Target, peptide deformylase: MAVLPILQEGNEILRKKSVKVEKIDLNLSNLLDDMKETLTAAKGAGLAAPQIGKNIRVFIVDVEDGYYEFINPVILGTSGSQYGAEGCLSVKGKWGDVKRPRKVTVEAYDRYGKKFKTVAKDFFAKAIMHEYDHLDGILYIDKADNIRDEVEKK

Starting minibinder, 70 residues: MSEDYSDEELRLLVRAMVRYFEERGEGYRYVAALKAASETDRPRAARLVDKVLNAYGPAAFAPYYEEEAR

Structure prediction before any mutation:
Amino acid sequence: MAVLPILQEGNEILRKKSVKVEKIDLNLSNLLDDMKETLTAAKGAGLAAPQIGKNIRVFIVDVEDGYYEFINPVILGTSGSQYGAEGCLSVKGKWGDVKRPRKVTVEAYDRYGKKFKTVAKDFFAKAIMHEYDHLDGILYIDKADNIRDEVEKK
Amino acid sequence: MSEDYSDEELRLLVRAMVRYFEERGEGYRYVAALKAASETDRPRAARLVDKVLNAYGPAAFAPYYEEEAR
Repeated sequence: MAVLPILQEGNEILRKKSVKVEKIDLNLSNLLDDMKETLTAAKGAGLAAPQIGKNIRVFIVDVEDGYYEFINPVILGTSGSQYGAEGCLSVKGKWGDVKRPRKVTVEAYDRYGKKFKTVAKDFFAKAIMHEYDHLDGILYIDKADNIRDEVEKK
Repeated sequence: MSEDYSDEELRLLVRAMVRYFEERGEGYRYVAALKAASETDRPRAARLVDKVLNAYGPAAFAPYYEEEAR
């Protein structure tokens, strides 16, 4: 397992549409292991494959609801709304306020090729929508209000 | 730069985050986890605090932190 470089805003890879994974295999499992190590080292709640230089439709989320790996995710539905601060490992030192659904239903495959469906609420829903946007080359700064830099400790 | 929090800093951050989430009626899993870890598992509490700060930014919690520090 390795900690991979996280690409920063301005890198064109972050703006490309990601392609579907055609084969869920051991190479993908190794990539997922590296992504988890990278996310843990960065102390983040989510990471999408474009952020580590792979334009494939894969992201991971590590929140108190659980650790989830989403391969070829499809948003089946959304409801409600929440408005609050978001940050991104690829946009260091900035935060902004973004409107997201409060509830998201998503279907995806896990690393074993098994299809699963989950209903996410609150922070989990925010994390999923944030990471899903990366797969379409969308950064939270595209949607955010009140973008602010961290210039001092809180 | 990730530094260890003092016991007082960690306690204040946890209380600020709990208030933030409770006022919004959200983040109940994080509220429960923060409360439990702050009592019995300081390293886990620090990791949770770091994750929340990275996701929300310190400015989100500053008003609550300052109130709790009084």

The site is built largely from target loops and strands. It offers an acidic stretch (Asp62, Glu64, Asp65), exposed backbone from Ala42 to Ala45 and at Gly87, and the aromatic rings of Trp95 and Phe123. The binder meets it mainly with helix 3, supported by helix 2 and the start of helix 4.

All structures and outcomes here are predictions, with no binding measurements behind them. Each variant is made from, and ranked against, the best design so far, called the reference.

Q: What do G57A and P58I do?

A: They are predicted to impair binding. Binder Pro58 rests against target Trp95, with Gly57 just grazing it, and the variant has no reliable placement. Glycine and proline may shape the turn into helix 4, though their roles are not separated here.

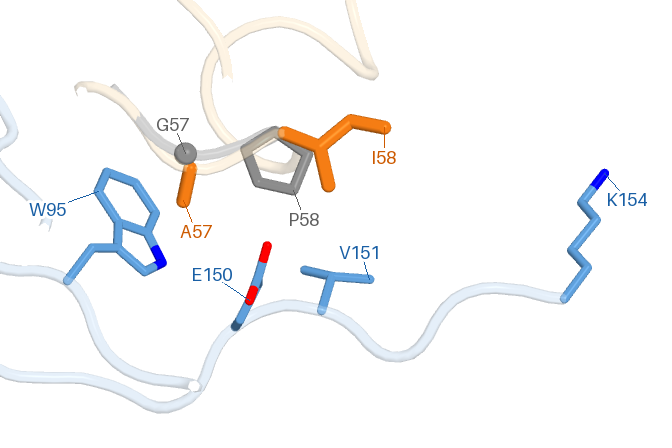
P58I and G57A near target Trp95 and Glu150, with old side chains gray, new ones orange and target residues blue. Only one of the repeated predictions is pictured each time, with dashes for its possible hydrogen bonds; the discussion ignores those that don't recur across predictions.

Q: How do R44K and Y56V compare?

A: Predicted binding is about unchanged, and the reference stays. Binder Arg44 forms a salt bridge with target Glu64, and Tyr56 lies against target Ala85 and Phe123. Lysine keeps the charge and valine is hydrophobic, which may suffice, but the new contacts are uncertain.

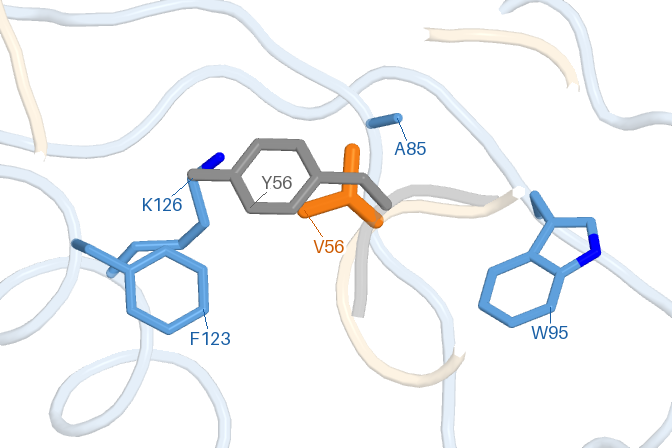
Y56V beside target Ala85, Trp95, Phe123 and Lys126.

Q: What about A33V with L48E?

A: The pair is predicted to impair binding. Binder Ala33 and Leu48, on helices 2 and 3, both contact target Glu64. No dependable pose emerges, but a glutamate there could be repelled, and valine may crowd the spot.

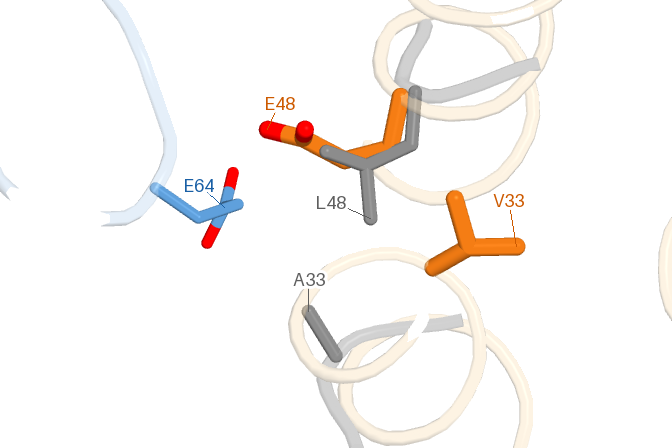
L48E and A33V by target Glu64, overlaid on the reference pose.

Q: What follows from R29V and Y30L in helix 2?

A: This variant is predicted to improve binding and becomes the reference. Binder Val29 still touches target Glu64 but gives up arginine's salt bridge to Asp65. Binder Leu30 keeps tyrosine's packing against target Glu64 and Phe123, losing the Val63 contact and a hydrogen bond to the Glu64 backbone. Meanwhile the backbone of binder Tyr28 gains a hydrogen bond to target Asp122, so the helix may settle better.

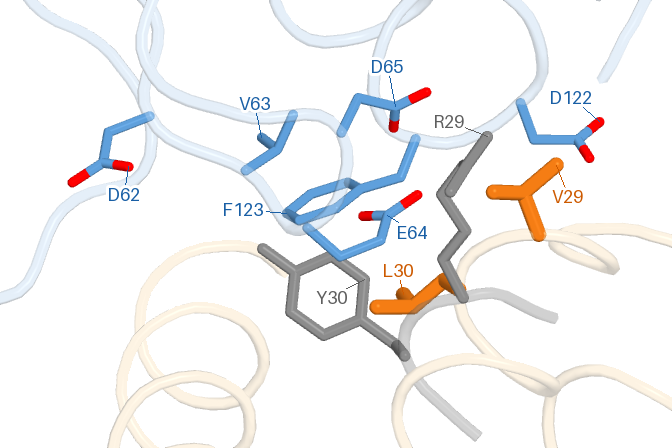
Y30L and R29V with target Glu64, Asp65, Asp122 and Phe123.

Q: How do E26D and A59V fare?

A: They are predicted to impair binding. Binder loop residue 26 stays at the fringe near target Arg102, while residue 59 trades a glancing contact with target Glu150 for packing against Val151. The bond from binder Tyr28 to target Asp122 disappears, which may outweigh that gain.

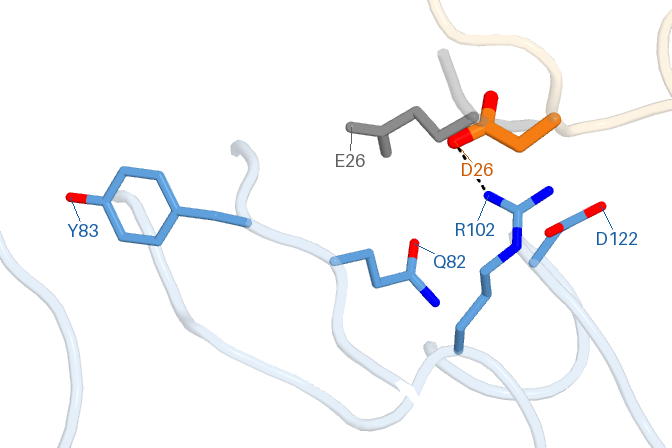
E26D near target Gln82, Tyr83, Arg102 and Asp122.

Q: What happens with Y28K and G57M?

A: These substitutions are predicted to impair binding greatly, leaving no trustworthy pose. Binder Tyr28 bonds to target Asp122 through its backbone, so that contact does not explain a side-chain preference. Methionine may strain the binder's turn beside target Trp95.

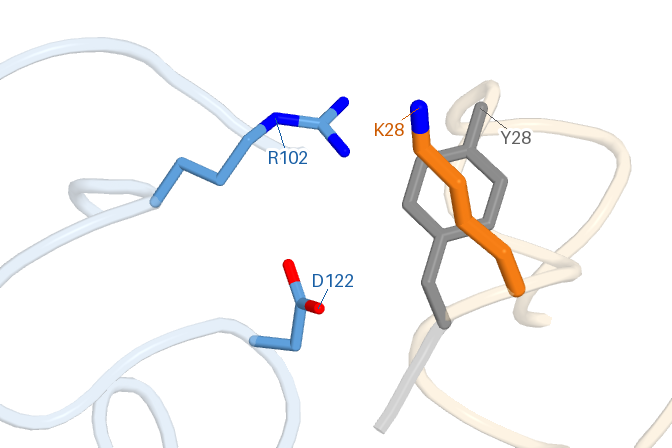
Y28K by target Arg102 and Asp122, overlaid on the reference pose.

Q: And Y20R with E26D?

A: This pair is predicted to impair binding severely. Binder Tyr20, in helix 1, only brushes target Gly84 and Ala85, and binder Glu26 is similarly peripheral. Such light contacts do not explain the loss, and the variant cannot be placed reliably.

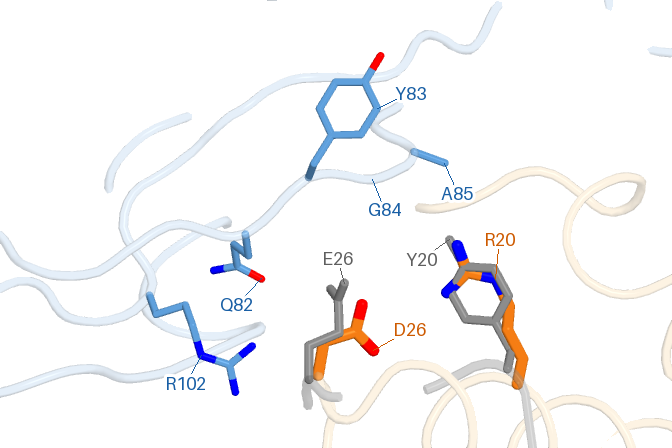
E26D and Y20R near target Tyr83, Gly84, Ala85 and Arg102.

Q: What is the effect of V29E and Y56P?

A: They are predicted to impair binding sharply. Binder Val29 touches target Glu64, and Tyr56 lies against target Ala85, Phe123 and Lys126. The new arrangement is unresolved, but proline probably distorts helix 3, and glutamate brings negative charge to an acidic patch.

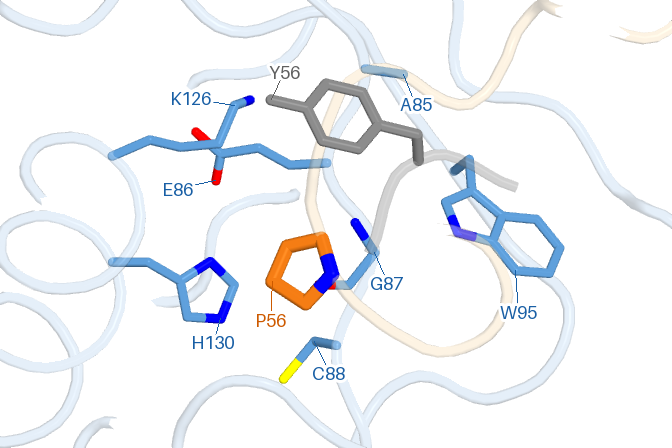
Y56P near target Ala85, Gly87 and Lys126, overlaid on the reference pose.

Q: Where do E26L and N54E rank?

A: Far below the reference: they are predicted to impair binding, and no clear pose remains. Binder Glu26 hardly reaches the target, but Asn54 hydrogen-bonds to the backbone of target Ala42 and Lys43. Glutamate's side chain cannot donate hydrogen bonds as the amide can, a plausible cost.

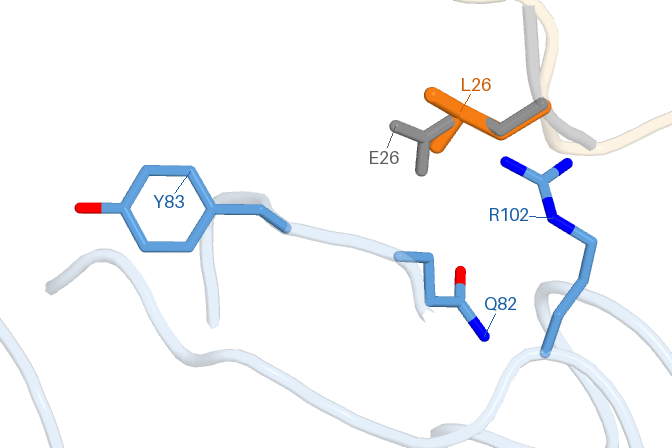
E26L by target Gln82, Tyr83 and Arg102, overlaid on the reference pose.

Q: What do V29A and Y56Q bring?

A: The variant is predicted to impair binding. Its contacts are uncertain, but alanine offers target Glu64 less surface than valine, and polar glutamine may replace tyrosine poorly against target Ala85 and Phe123.

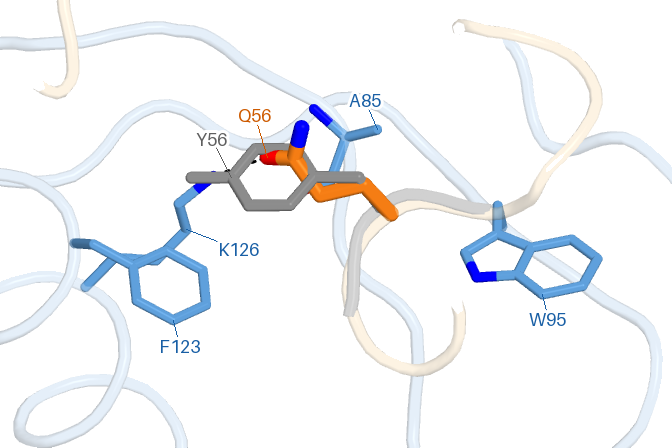
Y56Q beside target Ala85, Trp95, Phe123 and Lys126.

Q: How about G25L and Y56D?

A: Together they are predicted to impair binding heavily, with no settled placement. The backbone of binder Gly25 bonds to target Arg102, in a loop shape that leucine might disfavor. Aspartate puts a charge where the binder's tyrosine ring packs, which is probably costly too.

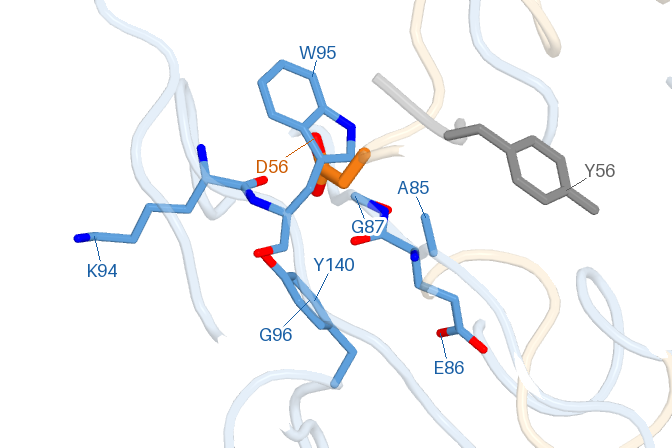
Y56D near target Ala85, Glu86 and Trp95, overlaid on the reference pose.

Q: What comes of E3S and A55I?

A: They are predicted to impair binding greatly. Binder Glu3 has no lasting target contact, whereas Ala55 touches target Phe123 and bonds backbone to backbone with target Gly87. Isoleucine branches close to the main chain and may obstruct that approach, though no reliable pose confirms this.

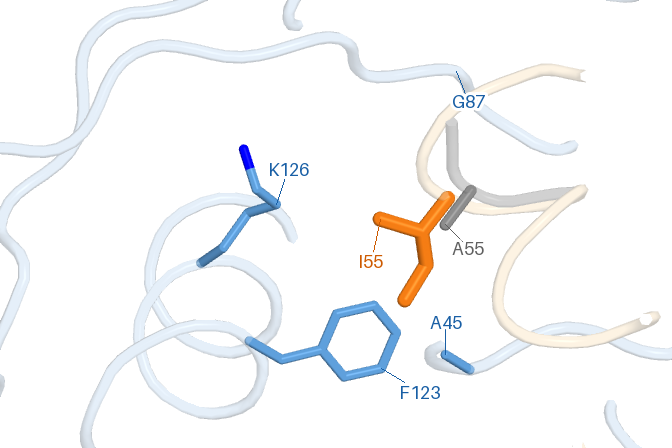
A55I among target Ala45, Gly87, Phe123 and Lys126.

Q: How does the design respond to Y28R and R44L?

A: The two are predicted to impair binding severely, and the variant's placement is uncertain. Binder Tyr28 meets target Asp122 through its backbone, and binder Arg44 now only grazes target Glu64. Removing a positive charge near the acidic stretch may hurt, but these contacts hardly explain so large a loss.

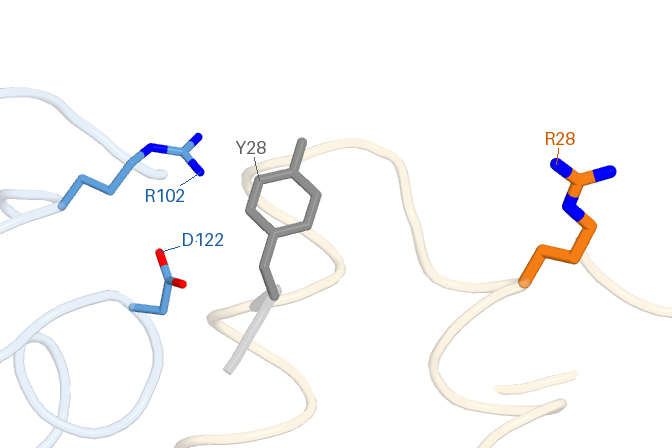
Y28R by target Arg102 and Asp122, overlaid on the reference pose.

Q: What results from A55M and A62R?

A: They are predicted to improve binding greatly, and both enter the reference. Binder Met55 keeps alanine's contacts with target Gly87 and Phe123, reaches Glu86 and Lys126, and adds a backbone hydrogen bond to Trp95. Its flexible, unbranched chain may fill space that isoleucine cannot. In helix 4, binder Arg62 forms a salt bridge with target Glu152 where alanine has no steady partner. Binder Lys51 also gains packing against target Gly44 and Ala45, as does binder Val52 against target Phe123. Neither substitution can be credited alone.

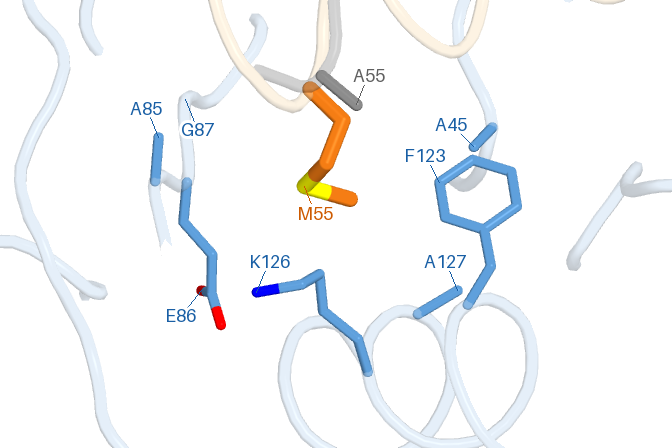
A55M among target Glu86, Gly87, Phe123 and Lys126.

Q: What about M55A with G57Y?

A: This combination is predicted to impair binding sharply, with no dependable pose. Alanine probably forfeits methionine's reach to target Glu86 and Lys126, while tyrosine may crowd the binder's turn beside target Trp95. Either could account for the loss.

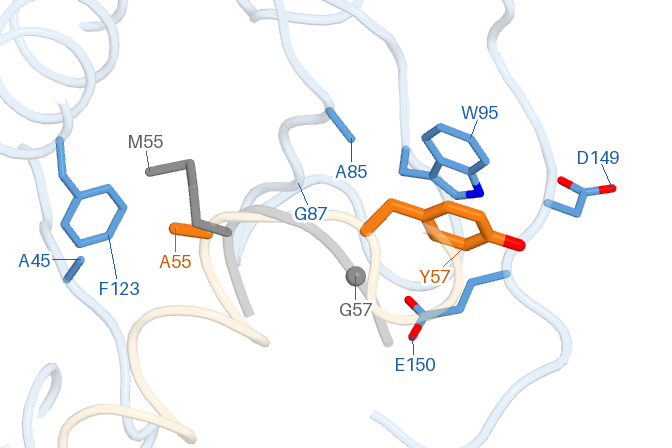
M55A and G57Y near target Gly87, Trp95 and Phe123.

Q: How do L48F and G57L compare?

A: They are predicted to impair binding heavily, and their contacts are unresolved. Phenylalanine may be too bulky where binder Leu48 meets target Glu64. Every variant replacing binder Gly57 has ranked lower, suggesting that the turn needs glycine, although each carries a second substitution.

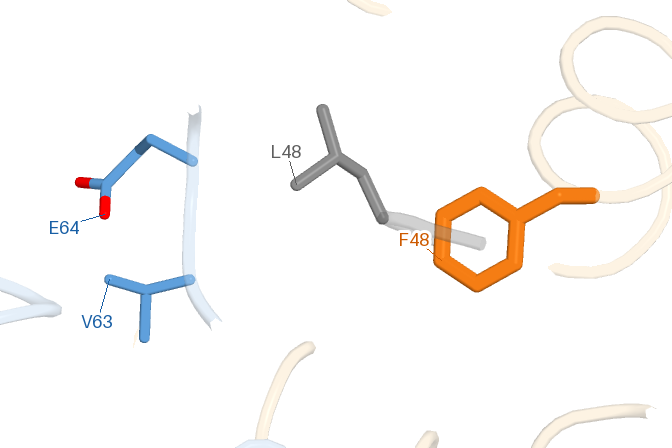
L48F by target Val63 and Glu64, overlaid on the reference pose.

Q: What happens with G27H and Y56M?

A: The pair is predicted to impair binding. Binder His27 keeps the loop's backbone bond to target Asp122, adds packing on Asp122 and Phe123, and bonds to the Phe123 backbone. Binder Met56 still touches target Ala85 and Phe123 but loses Lys126. Binder Arg44 also loses its bond to the target Glu64 backbone, and binder Lys51 its packing against target Gly44 and Ala45, so helix 3 may sit less snugly.

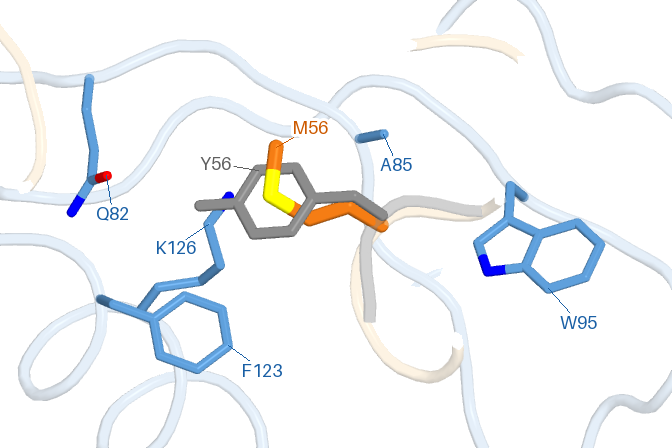
Y56M beside target Ala85, Trp95, Phe123 and Lys126.

Q: What do G27N and V29R do?

A: They are predicted to improve binding, making this variant the reference. Binder Asn27 trades glycine's backbone bond to target Asp122 for a side-chain bond to the Phe123 backbone. Binder Arg29, the starting residue, exchanges valine's contact with target Glu64 for a salt bridge to Asp65. These polar contacts may outweigh two losses: binder Gly25's bond to target Arg102 and binder Val52's packing against target Phe123.

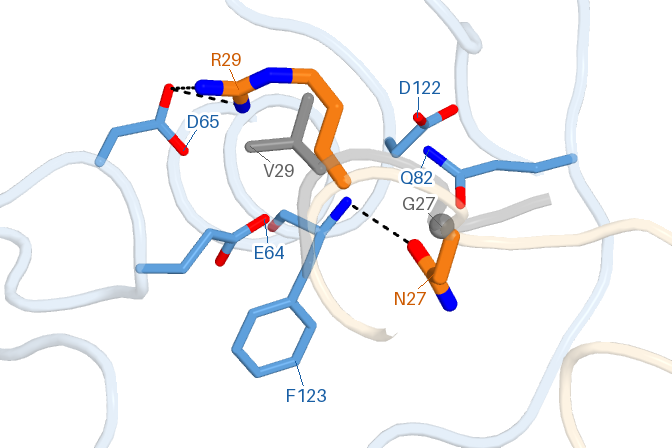
V29R and G27N with target Glu64, Asp65, Asp122 and Phe123.

Q: How do K51R and Y56I fare?

A: The variant is predicted to impair binding. Binder Arg51 reproduces lysine's contacts with target Gly44, Ala45 and Asp62, salt bridge included. Binder Ile56 retains target Ala85 and Phe123 but misses Lys126, and binder Ala33 leaves target Glu64. Lost packing may be responsible, though valine at 56 is tolerated in the starting design alongside R44K.

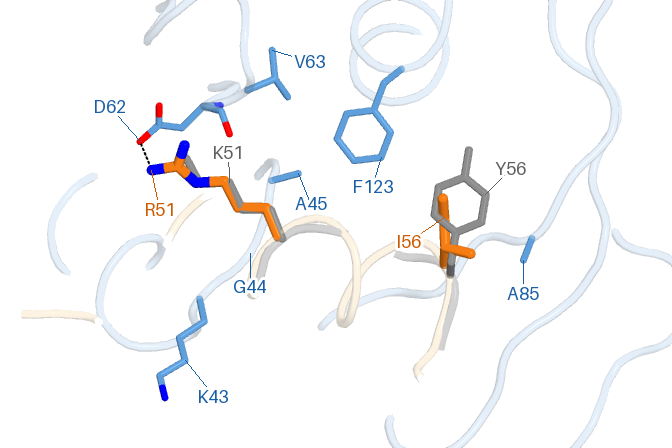
K51R and Y56I near target Gly44, Asp62, Ala85 and Phe123.

The best design overall carries G27N, Y30L, A55M and A62R, and is predicted to bind far better than the start: MSEDYSDEELRLLVRAMVRYFEERGENYRLVAALKAASETDRPRAARLVDKVLNMYGPAAFRPYYEEEAR

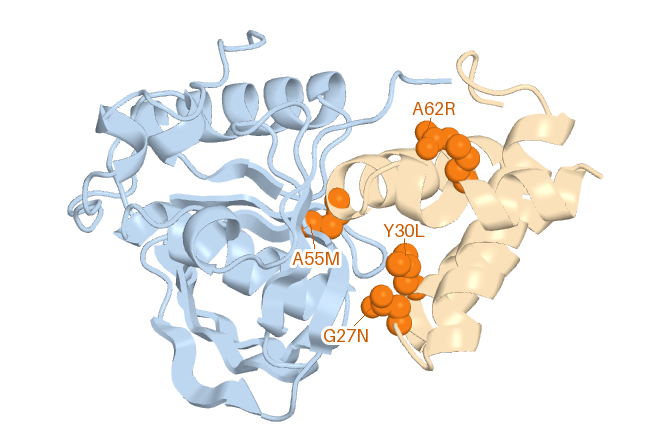
The whole final complex, target pale blue and binder pale orange, with side chains that differ from the start as orange spheres.

The predictions favor an interface carried by binder helix 3. Lys51 supplies a positive charge for target Asp62, and Asn54 an amide for the backbone of target Ala42 and Lys43. A flexible hydrophobic chain at binder position 55 and a tyrosine at 56 cover target Phe123 and Lys126, while binder Gly57 and Pro58 make the turn beside target Trp95.

Around that core, they favor binder Leu30, Ala33 and Leu48 against target Glu64, arginines at 29 and 44 facing the acidic stretch, and a small polar residue at 27 for the target Phe123 backbone. Binder Arg62 is carried along, but its salt bridge is absent from the final interface. Bearing in mind that all substitutions come in pairs, the predictions argue against acidic residues at binder positions 29, 48, 54 and 56, branching near the backbone at 55, proline or glutamine at 56, and replacing Gly57.